Target, a peptidase C39-like domain-containing protein: MATNYRATKPIQQFDPTSCWAATLEWWARAMGNRVVITQMNLLNVYLSYWDSSNPDTNPNYGTVSRTNLIAIIQDTRWRMDCETMTGANFTCLYVNQKMKRGPLVVGYLKPGLGNHVVSVYGASNTHIACMDPDGAQFRGPLASHFQGGEVIVGIPR

Starting design, a 91-residue minibinder: DLLDKKKKKGKKGKMSLKDRKEMFKMFIKLENKYSKKRKKLGGSGLSEDDLDDLNDDIEKVIEEIYERFYPLEGVDEFIENMVKYLKREFQ

A model of the two together, with the target as the first chain:
């Protein structure tokens, strides 16, 4: 499928804690409206998953934990597989191998911010293209941007 | 204009996850209501009357949030983010 994912407007996260919800809304739209749900309804649906336990560097209200992000990705509504890996294994080659059905949902340790979630929709030999809900923008950082910590990957079936 | 309201000092603590969830419920009702109205107009945007109604409903929600949760830390930021989101989404 030669889909132009950039035709789907980027989505701004509501606040620092809602990147995962904004990303899932965008991803669902980019997957041809596989699930029709807004960021705010996602926050409500997974309200019990909001973990106010203090992650070291990002004391956000209602941030989801690693375990809860994995559980959200594994919810059958999304029809995604979930993989986890060290950052070194999240390469441009990996992205190209896994994007058979559409964009990935990627949780990672974002330099200068902490735990963050974006949707990855492509890769060159060196750069990885994503929709980043932090500023509602399309970005193309180097693969090393994603590699500072553990990575959680939602892969559409 | 909603950011012009004078905040009281003398903190009572941080907004709990429960408080945040209650505020989101009020916000979600607004988003759902006006998403339905926009859908009826074929997605071209809200009418002038609907925008006026939205602004009125936003003010009512802000008043209720202040009444129930002020001066908890985070309330002003939540309101600011809510208003920015609704303006971007519907205007």
């Amino acid at each position: 499928m030669a889909t132009n994912y950039r035709a789907t407007k980027p989505i701004q996260q509501f606040d620092p804690t809602s990147c995962w919800a904004a990303t899932l809304e965008w991803w669902a739209r980019a997957m041809g409206n596989r699930v029709v749900i807004t960021q705010m309804n996602l926050l409500n649906v997974y309200l019990s998953y909001w973990d106010s336990s203090n992650p070291d560097t990002n004391p956000n209200y209602g941030t989801v934990s690693r375990t809860n992000l994995i559980a959200i990705i594994q919810d059958t509504r999304w029809r995604m597989d979930c993989e986890t890996m060290t950052g070194a294994n999240f390469t441009c080659l990996y992205v190209n191998q896994k994007m058979k059905r559409g964009p990935l949902v990627v949780g990672y340790l974002k330099p200068g911010l902490g735990n963050h979630v974006v949707s990855v929709y492509g890769a060159s030999n060196t750069h990885i293209a994503c929709m980043d809900p932090d500023g509602a923008q399309f970005r193309g950082p180097l693969a090393s941007h994603f590699q500072g910590g553990e990575v959680i990957v939602g892969i559409p079936r | 204009d909603l950011l012009d309201k004078k905040k009281k000092k003398g903190k009572k603590g941080k907004m709990s996850l429960k408080d945040r969830k209650e505020m989101f419920k009020m916000f979600i009702k607004l988003e759902n209501k006006y998403s339905k109205k926009r859908k009826k107009l074929g997605g071209s945007g809200l009418s002038e009357d609907d925008l006026d109604d939205l602004n009125d409903d936003i003010e009512k929600v802000i008043e209720e949030i202040y009444e129930r949760f002020y001066p908890l830390e985070g309330v002003d930021e939540f309101i600011e983010n809510m208003v920015k989101y609704l303006k971007r989404e519907f205007q």

The site on the target combines a helical face, bearing Met40, Leu43, Asn44 and Leu47, with loops that present Phe14, Asp15 and Trp50. The starting binder meets it with helices 2 and 4. Every structure and outcome here comes from computation, and none from an assay. Each mutant is made from, and compared with, the baseline, meaning the best design so far.

## Mutant 1

As far as binding the target goes, Phe24 to Ala with Met82 to Thr is predicted to be detrimental. In the baseline, Phe24 on helix 2 rests against target Phe14, Met40, Leu43 and Trp50, while Met82 on helix 4 also touches target Phe14. The mutant has no reliable pose, plausibly because the two smaller side chains leave this hydrophobic patch poorly covered.

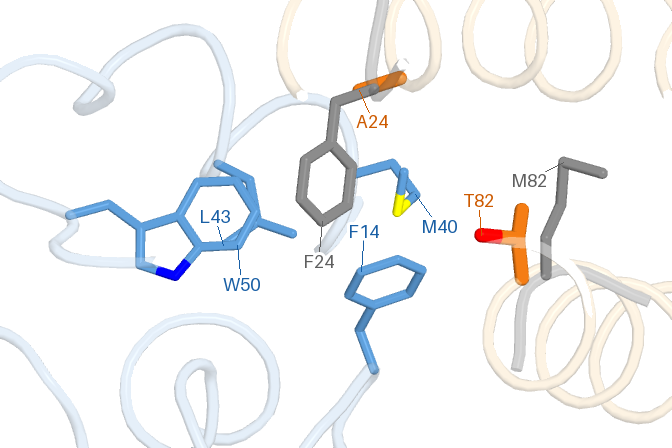
Phe24 to Ala and Met82 to Thr, with old side chains gray, new ones orange, and target Phe14, Met40, Leu43 and Trp50 blue. Dashes in these pictures mark polar contacts in a single prediction; only those that persist from model to model count as bonds in the text.

## Mutant 2

Combining Lys21 to Asn, Glu31 to Trp and Arg88 to Asn is modelled as unfavorable for binding. Lys21 lies along target Leu47 and Trp50 and hydrogen bonds to the Leu47 backbone, a reach that Asn may lack. Glu31 touches target Met40, and Arg88 touches target Gln12. The mutant's placement is uncertain, and no single substitution can be blamed.

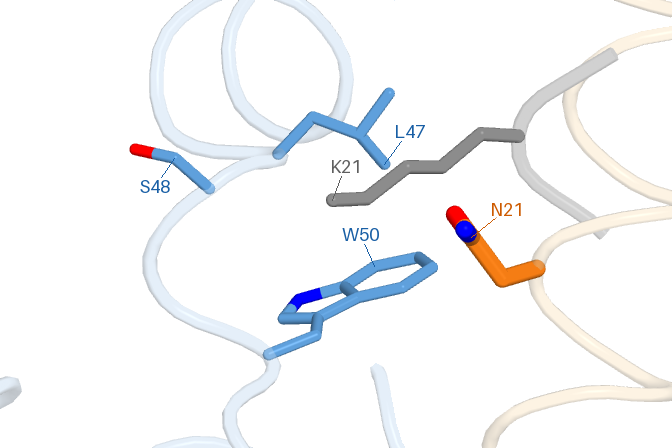
Lys21 to Asn beside target Leu47, Ser48 and Trp50.

## Mutant 3

The prediction is that Lys21 to Leu with Ile28 to Thr weakens binding. Leu cannot donate the lysine's hydrogen bond to target Leu47, and Thr offers less nonpolar surface where Ile28 meets target Met40 and Asn44. Either could matter, but there is no dependable pose to inspect.

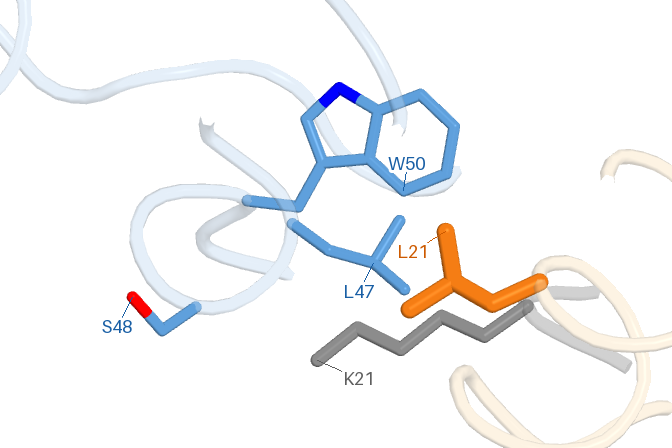
Lys21 to Leu, overlaid on the baseline pose, near target Leu47 and Trp50.

## Mutant 4

With Phe24 to Val, Val75 to Ser and Tyr85 to Gln, predicted affinity goes up sharply. The binder shifts, and Val24 sits against target Leu43 and Asn44. Where Tyr85 simply leans on target Met40, Gln85 also hydrogen bonds to its backbone and touches target Phe14. Position 75 makes no lasting contact either way. Elsewhere, binder Glu31 gains a hydrogen bond to target Asn41.

Removing two bulky rings may let the helices seat better, although no substitution is tested alone. All three carry forward as the new baseline.

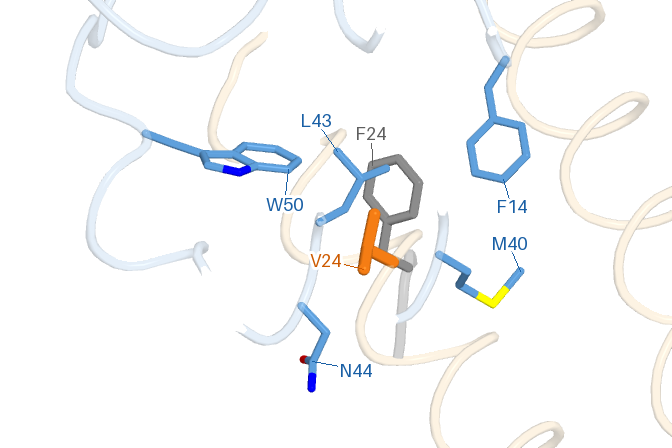
Phe24 to Val among target Phe14, Met40, Leu43, Asn44 and Trp50.

## Mutant 5

For binding, Arg20 to Lys, Ser35 to Leu and Met82 to Phe are together predicted to be strongly detrimental. Lys20, on helix 2, keeps the salt bridge to target Asp15 and the hydrogen bond to target Thr17. Phe82 retains target Phe14 but loses Met40, and binder Glu31 loses its hydrogen bond to target Thr38. Position 35 has no steady contact. These modest changes do not fully explain so large a drop.

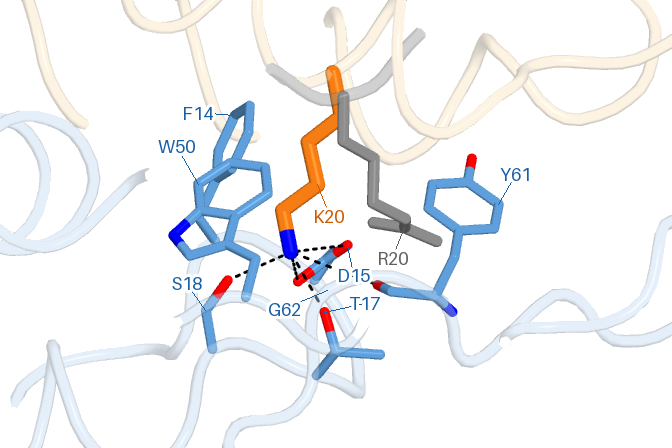
Arg20 to Lys near target Asp15, Thr17, Ser18 and Trp50.

## Mutant 6

Arg20 to Lys with Met82 to Phe is computed to be unfavorable for binding. Both residues make the same contacts as in mutant 5, and the milder loss suggests that Leu35 carries a cost of its own. Lysine may be an imperfect stand-in for arginine's broad guanidinium group beside target Asp15 and Thr17, though Phe82 could also contribute.

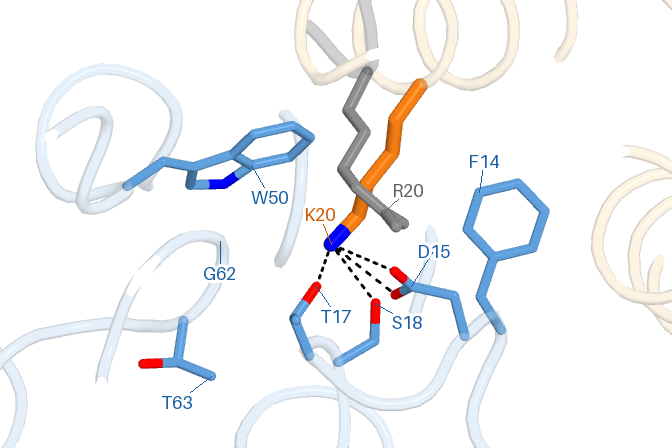
Arg20 to Lys with target Phe14, Asp15, Thr17 and Trp50.

## Mutant 7

Met15 to Leu, Arg20 to Thr and Glu89 to Trp are expected to weaken binding greatly. In the baseline, loop residue Met15 only grazes target Asp15, as Glu89 does target Thr38. The mutant cannot be placed reliably, but the likeliest cause is the short, neutral Thr20, which cannot form the salt bridge to target Asp15.

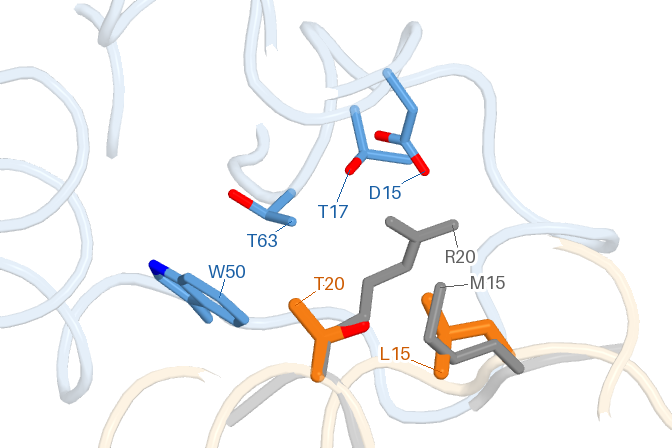
Arg20 to Thr and Met15 to Leu, overlaid on the baseline pose, near target Asp15, Thr17 and Trp50.

## Mutant 8

With Lys14 to Tyr, Met15 to Ala and Met82 to Ile, predicted affinity goes down steeply. The binder's loop loses the salt bridge from Lys14 to target Asp56, and neither new loop residue holds a contact. Ile82 keeps target Phe14 but not Met40, and binder Arg20 lets go of target Thr17. The penalty may reflect these losses together.

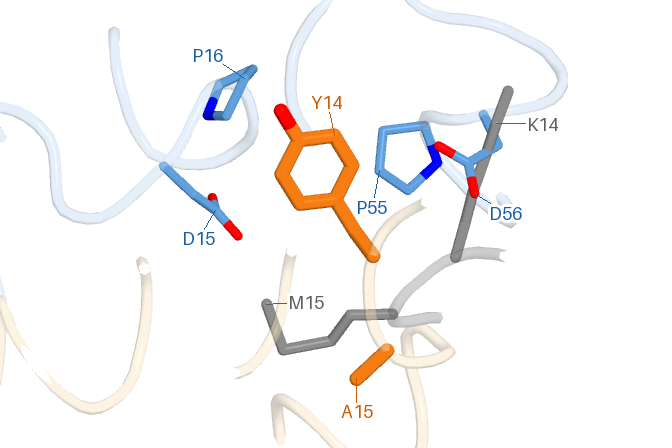
Lys14 to Tyr and Met15 to Ala near target Asp15 and Asp56, with the old binder overlaid on the new pose.

## Mutant 9

As far as binding goes, Leu17 to Arg with Val24 to Ile is predicted to be detrimental. Arg17 stays against target Trp50 and Ser52 but gives up Thr63. Ile24 keeps target Leu43 and trades Asn44 for Trp50. Binder Gln85 exchanges its bond to the target Met40 backbone for one to Gln39, so the larger helix 2 side chains may disturb the fit as far away as helix 4.

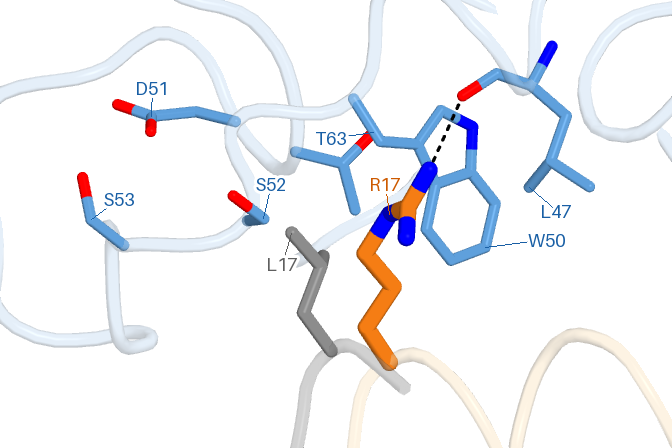
Leu17 to Arg beside target Trp50, Ser52 and Thr63.

## Mutant 10

Glu31 to Ala with Met82 to Gln is modelled as very unfavorable for binding. Ala cannot reproduce the hydrogen bonds from Glu31 to target Thr38 and Asn41, and Gln brings a polar amide to where Met82 meets target Phe14 and Met40. No convincing pose emerges, perhaps because polar and hydrophobic contacts suffer at once.

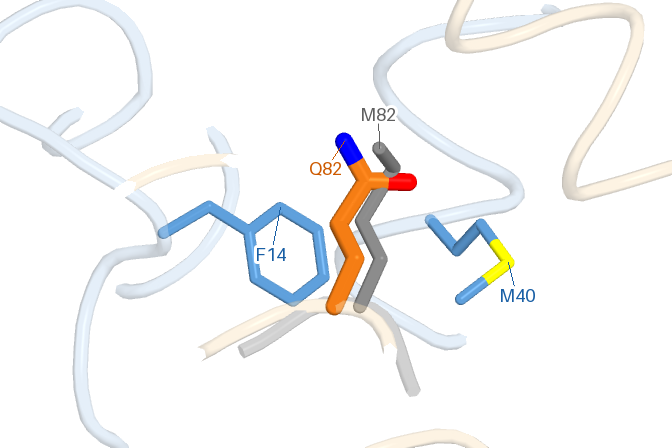
Met82 to Gln beside target Phe14 and Met40.

## Mutant 11

The prediction is that Arg20 to Phe, Asn81 to Asp and Leu86 to Val weaken binding severely. The binder adopts a different pose, with Phe20 against target Met40, Leu43, Asn44 and Trp50 and the arginine's salt bridge gone. Position 81 loses its hydrogen bond to the target Phe14 backbone, and position 86 loses target Met40. The new hydrophobic contact apparently cannot replace the polar bonds that orient the binder.

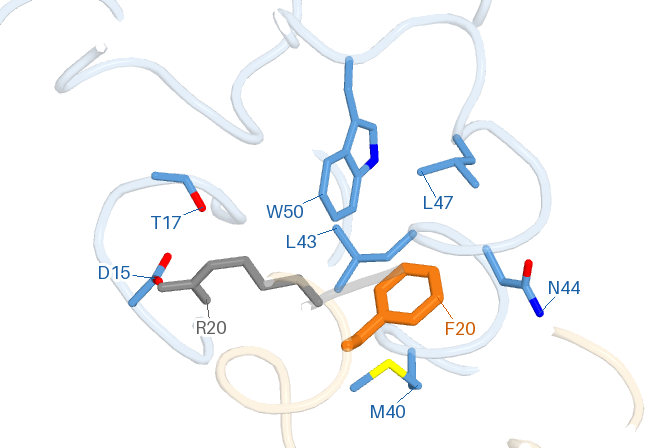
Arg20 to Phe with target Asp15, Thr17, Met40, Leu43 and Trp50.

## Mutant 12

With Ile28 to Ala and Met82 to Phe, predicted affinity goes up. Ile28 touches target Met40, Asn41 and Asn44, whereas Ala28 touches only Asn44. Phe82 reaches both target Phe14 and Met40, which it does not in mutants 5 and 6. Binder Arg20 gains a hydrogen bond to the target Ser53 backbone, while binder Gln85 loses its bond to target Met40.

Trimming position 28 may make room for the ring at 82, though the two effects are not separated. Both substitutions join the baseline.

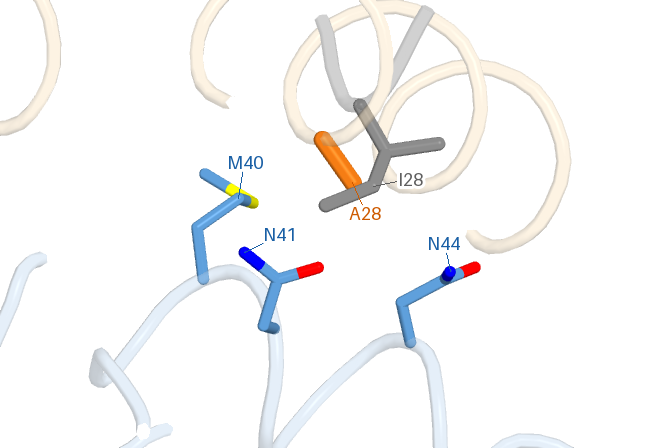
Ile28 to Ala beside target Met40, Asn41 and Asn44.

## Mutant 13

For binding, Leu30 to Ile with Ser75 to Val is predicted to be highly detrimental. Neither position steadily touches the target before or after, so direct contacts do not explain this. Binder Arg20 loses its bond to target Ser53 and binder Val24 loses target Met40, hinting at an indirect effect on how the helices sit.

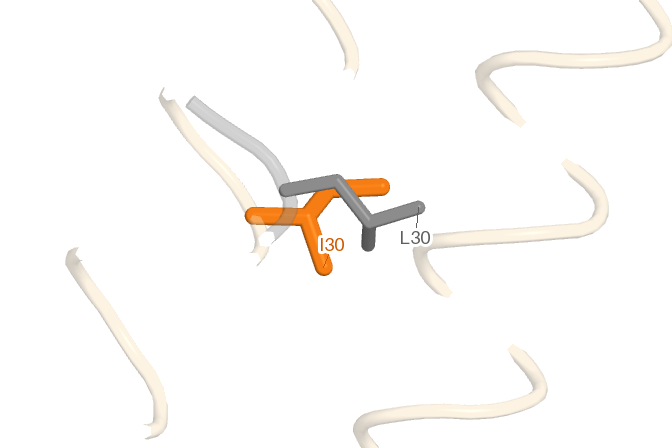
Leu30 to Ile, with no target residue near enough to draw.

## Mutant 14

Combining Glu31 to Ala, Phe78 to His and Arg88 to Ile is computed to be very unfavorable for binding. Phe78 on helix 4 nestles among target Phe14, Asp15, Met40 and Leu43, where the more polar His probably fits poorly. Ala31 again forfeits the bonds to target Thr38 and Asn41. Any relief from removing Arg88, which lies near the like-charged target Lys9, is insufficient, and the pose is uncertain.

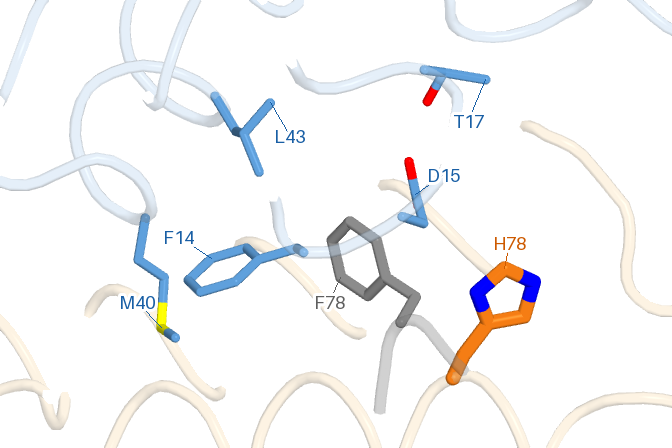
Phe78 to His among target Phe14, Asp15, Met40 and Leu43.

## Mutant 15

Arg20 to Gly, Asn81 to Phe and Gln85 to Glu are expected to weaken binding greatly. Gly removes the arginine's links to target Asp15, Thr17 and Ser53 and may loosen helix 2. The amides of Asn81 and Gln85, which bond to the target backbone at Phe14 and Gln12 respectively, also disappear. Losing so many polar anchors may be why no clear pose forms.

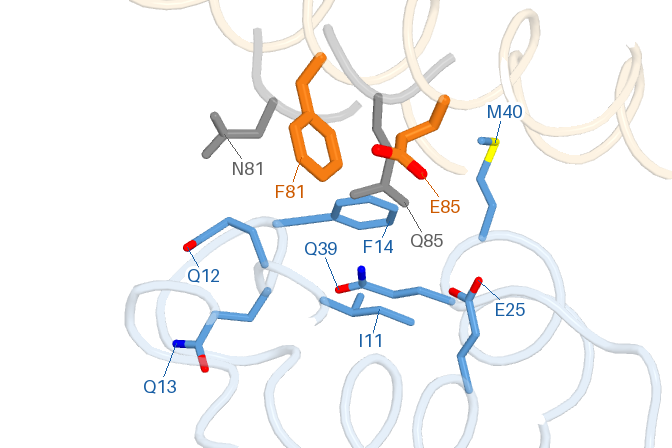
Asn81 to Phe and Gln85 to Glu near target Gln12, Phe14 and Met40.

## Mutant 16

With Lys21 to Leu and Glu77 to Tyr, predicted affinity goes down. Leu21 still lies against target Leu47 and Trp50 but lacks the backbone hydrogen bond, while Tyr77 touches target Asp15 as Glu does. Binder Leu17 and Arg20 lose target Ser53. Together with mutants 2 and 3, this suggests that Lys21 supplies more than nonpolar contact.

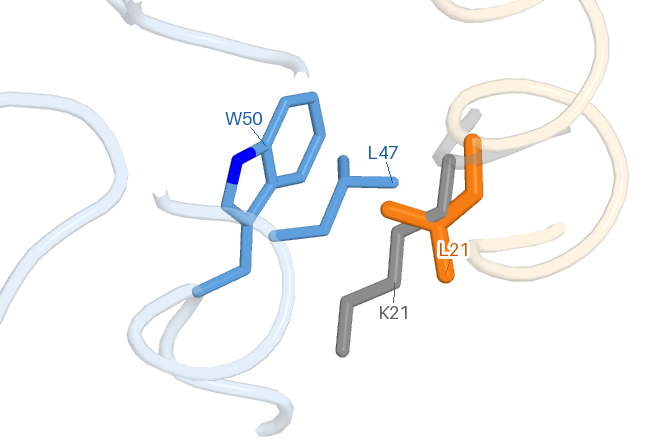
Lys21 to Leu beside target Leu47 and Trp50.

## Mutant 17

As far as binding goes, Lys14 to Tyr, Lys21 to Ile and Phe78 to Gln are predicted to be strongly detrimental. Lys14 only brushes target Asn54 and Pro55 in this baseline. The likelier costs are the bond from Lys21 to target Leu47 and the ring that Phe78 sets against target Phe14, Met40 and Leu43. The mutant's pose is too uncertain to confirm either.

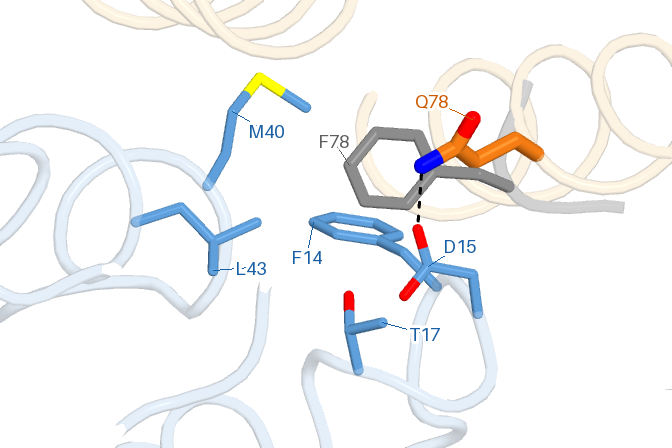
Phe78 to Gln among target Phe14, Asp15, Met40 and Leu43.

## Mutant 18

Phe27 to Trp with Phe78 to Tyr is modelled as very unfavorable for binding. Trp27 keeps the contact with target Met40. Tyr78 gains a hydrogen bond to target Asp15 but leaves Met40 and Leu43. The pose shifts, and binder Arg20 loses target Trp50 and its bond to Ser53. The added hydroxyl, the larger indole or both may displace a close fit.

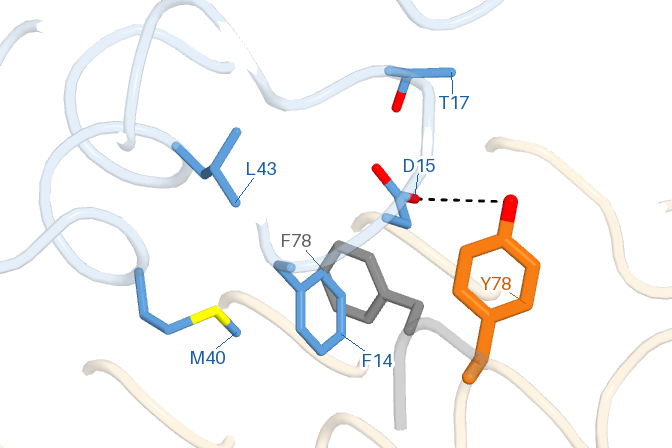
Phe78 to Tyr among target Phe14, Asp15, Met40 and Leu43.

## The resulting design

The best design is mutant 12, predicted to bind far better than the start and modelled with a confident interface. It carries Phe24 to Val, Ile28 to Ala, Val75 to Ser, Met82 to Phe and Tyr85 to Gln.

Final sequence: DLLDKKKKKGKKGKMSLKDRKEMVKMFAKLENKYSKKRKKLGGSGLSEDDLDDLNDDIEKVIEEIYERFYPLEGSDEFIENFVKQLKREFQ

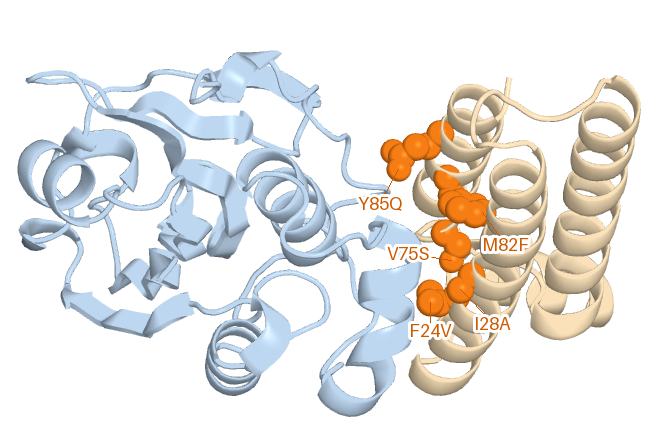
The final complex, with the target pale blue, the binder pale orange and the substituted side chains as orange spheres.

## What the target wants

The predictions favor a hydrophobic center of binder Phe27, Phe78 and Phe82 over the patch formed by target Phe14, Met40 and Leu43. Compact Val24 and Ala28 face the target helix, and Leu17 rests against target Trp50.

Around that center, they favor polar side chains with suitable reach. Binder Arg20 bonds to target Asp15, Thr17 and Ser53, and binder Glu31 to target Thr38 and Asn41. Binder Lys21, Asn81 and Gln85 bond to the target backbone at Leu47, Phe14 and Gln12 respectively.

The predictions disfavor replacing these polar anchors, adding polarity at binder positions 78 or 82, and assuming that noncontact positions such as 30, 35 and 75 can change freely. Since every mutant combines substitutions, these preferences are better supported as a set than position by position.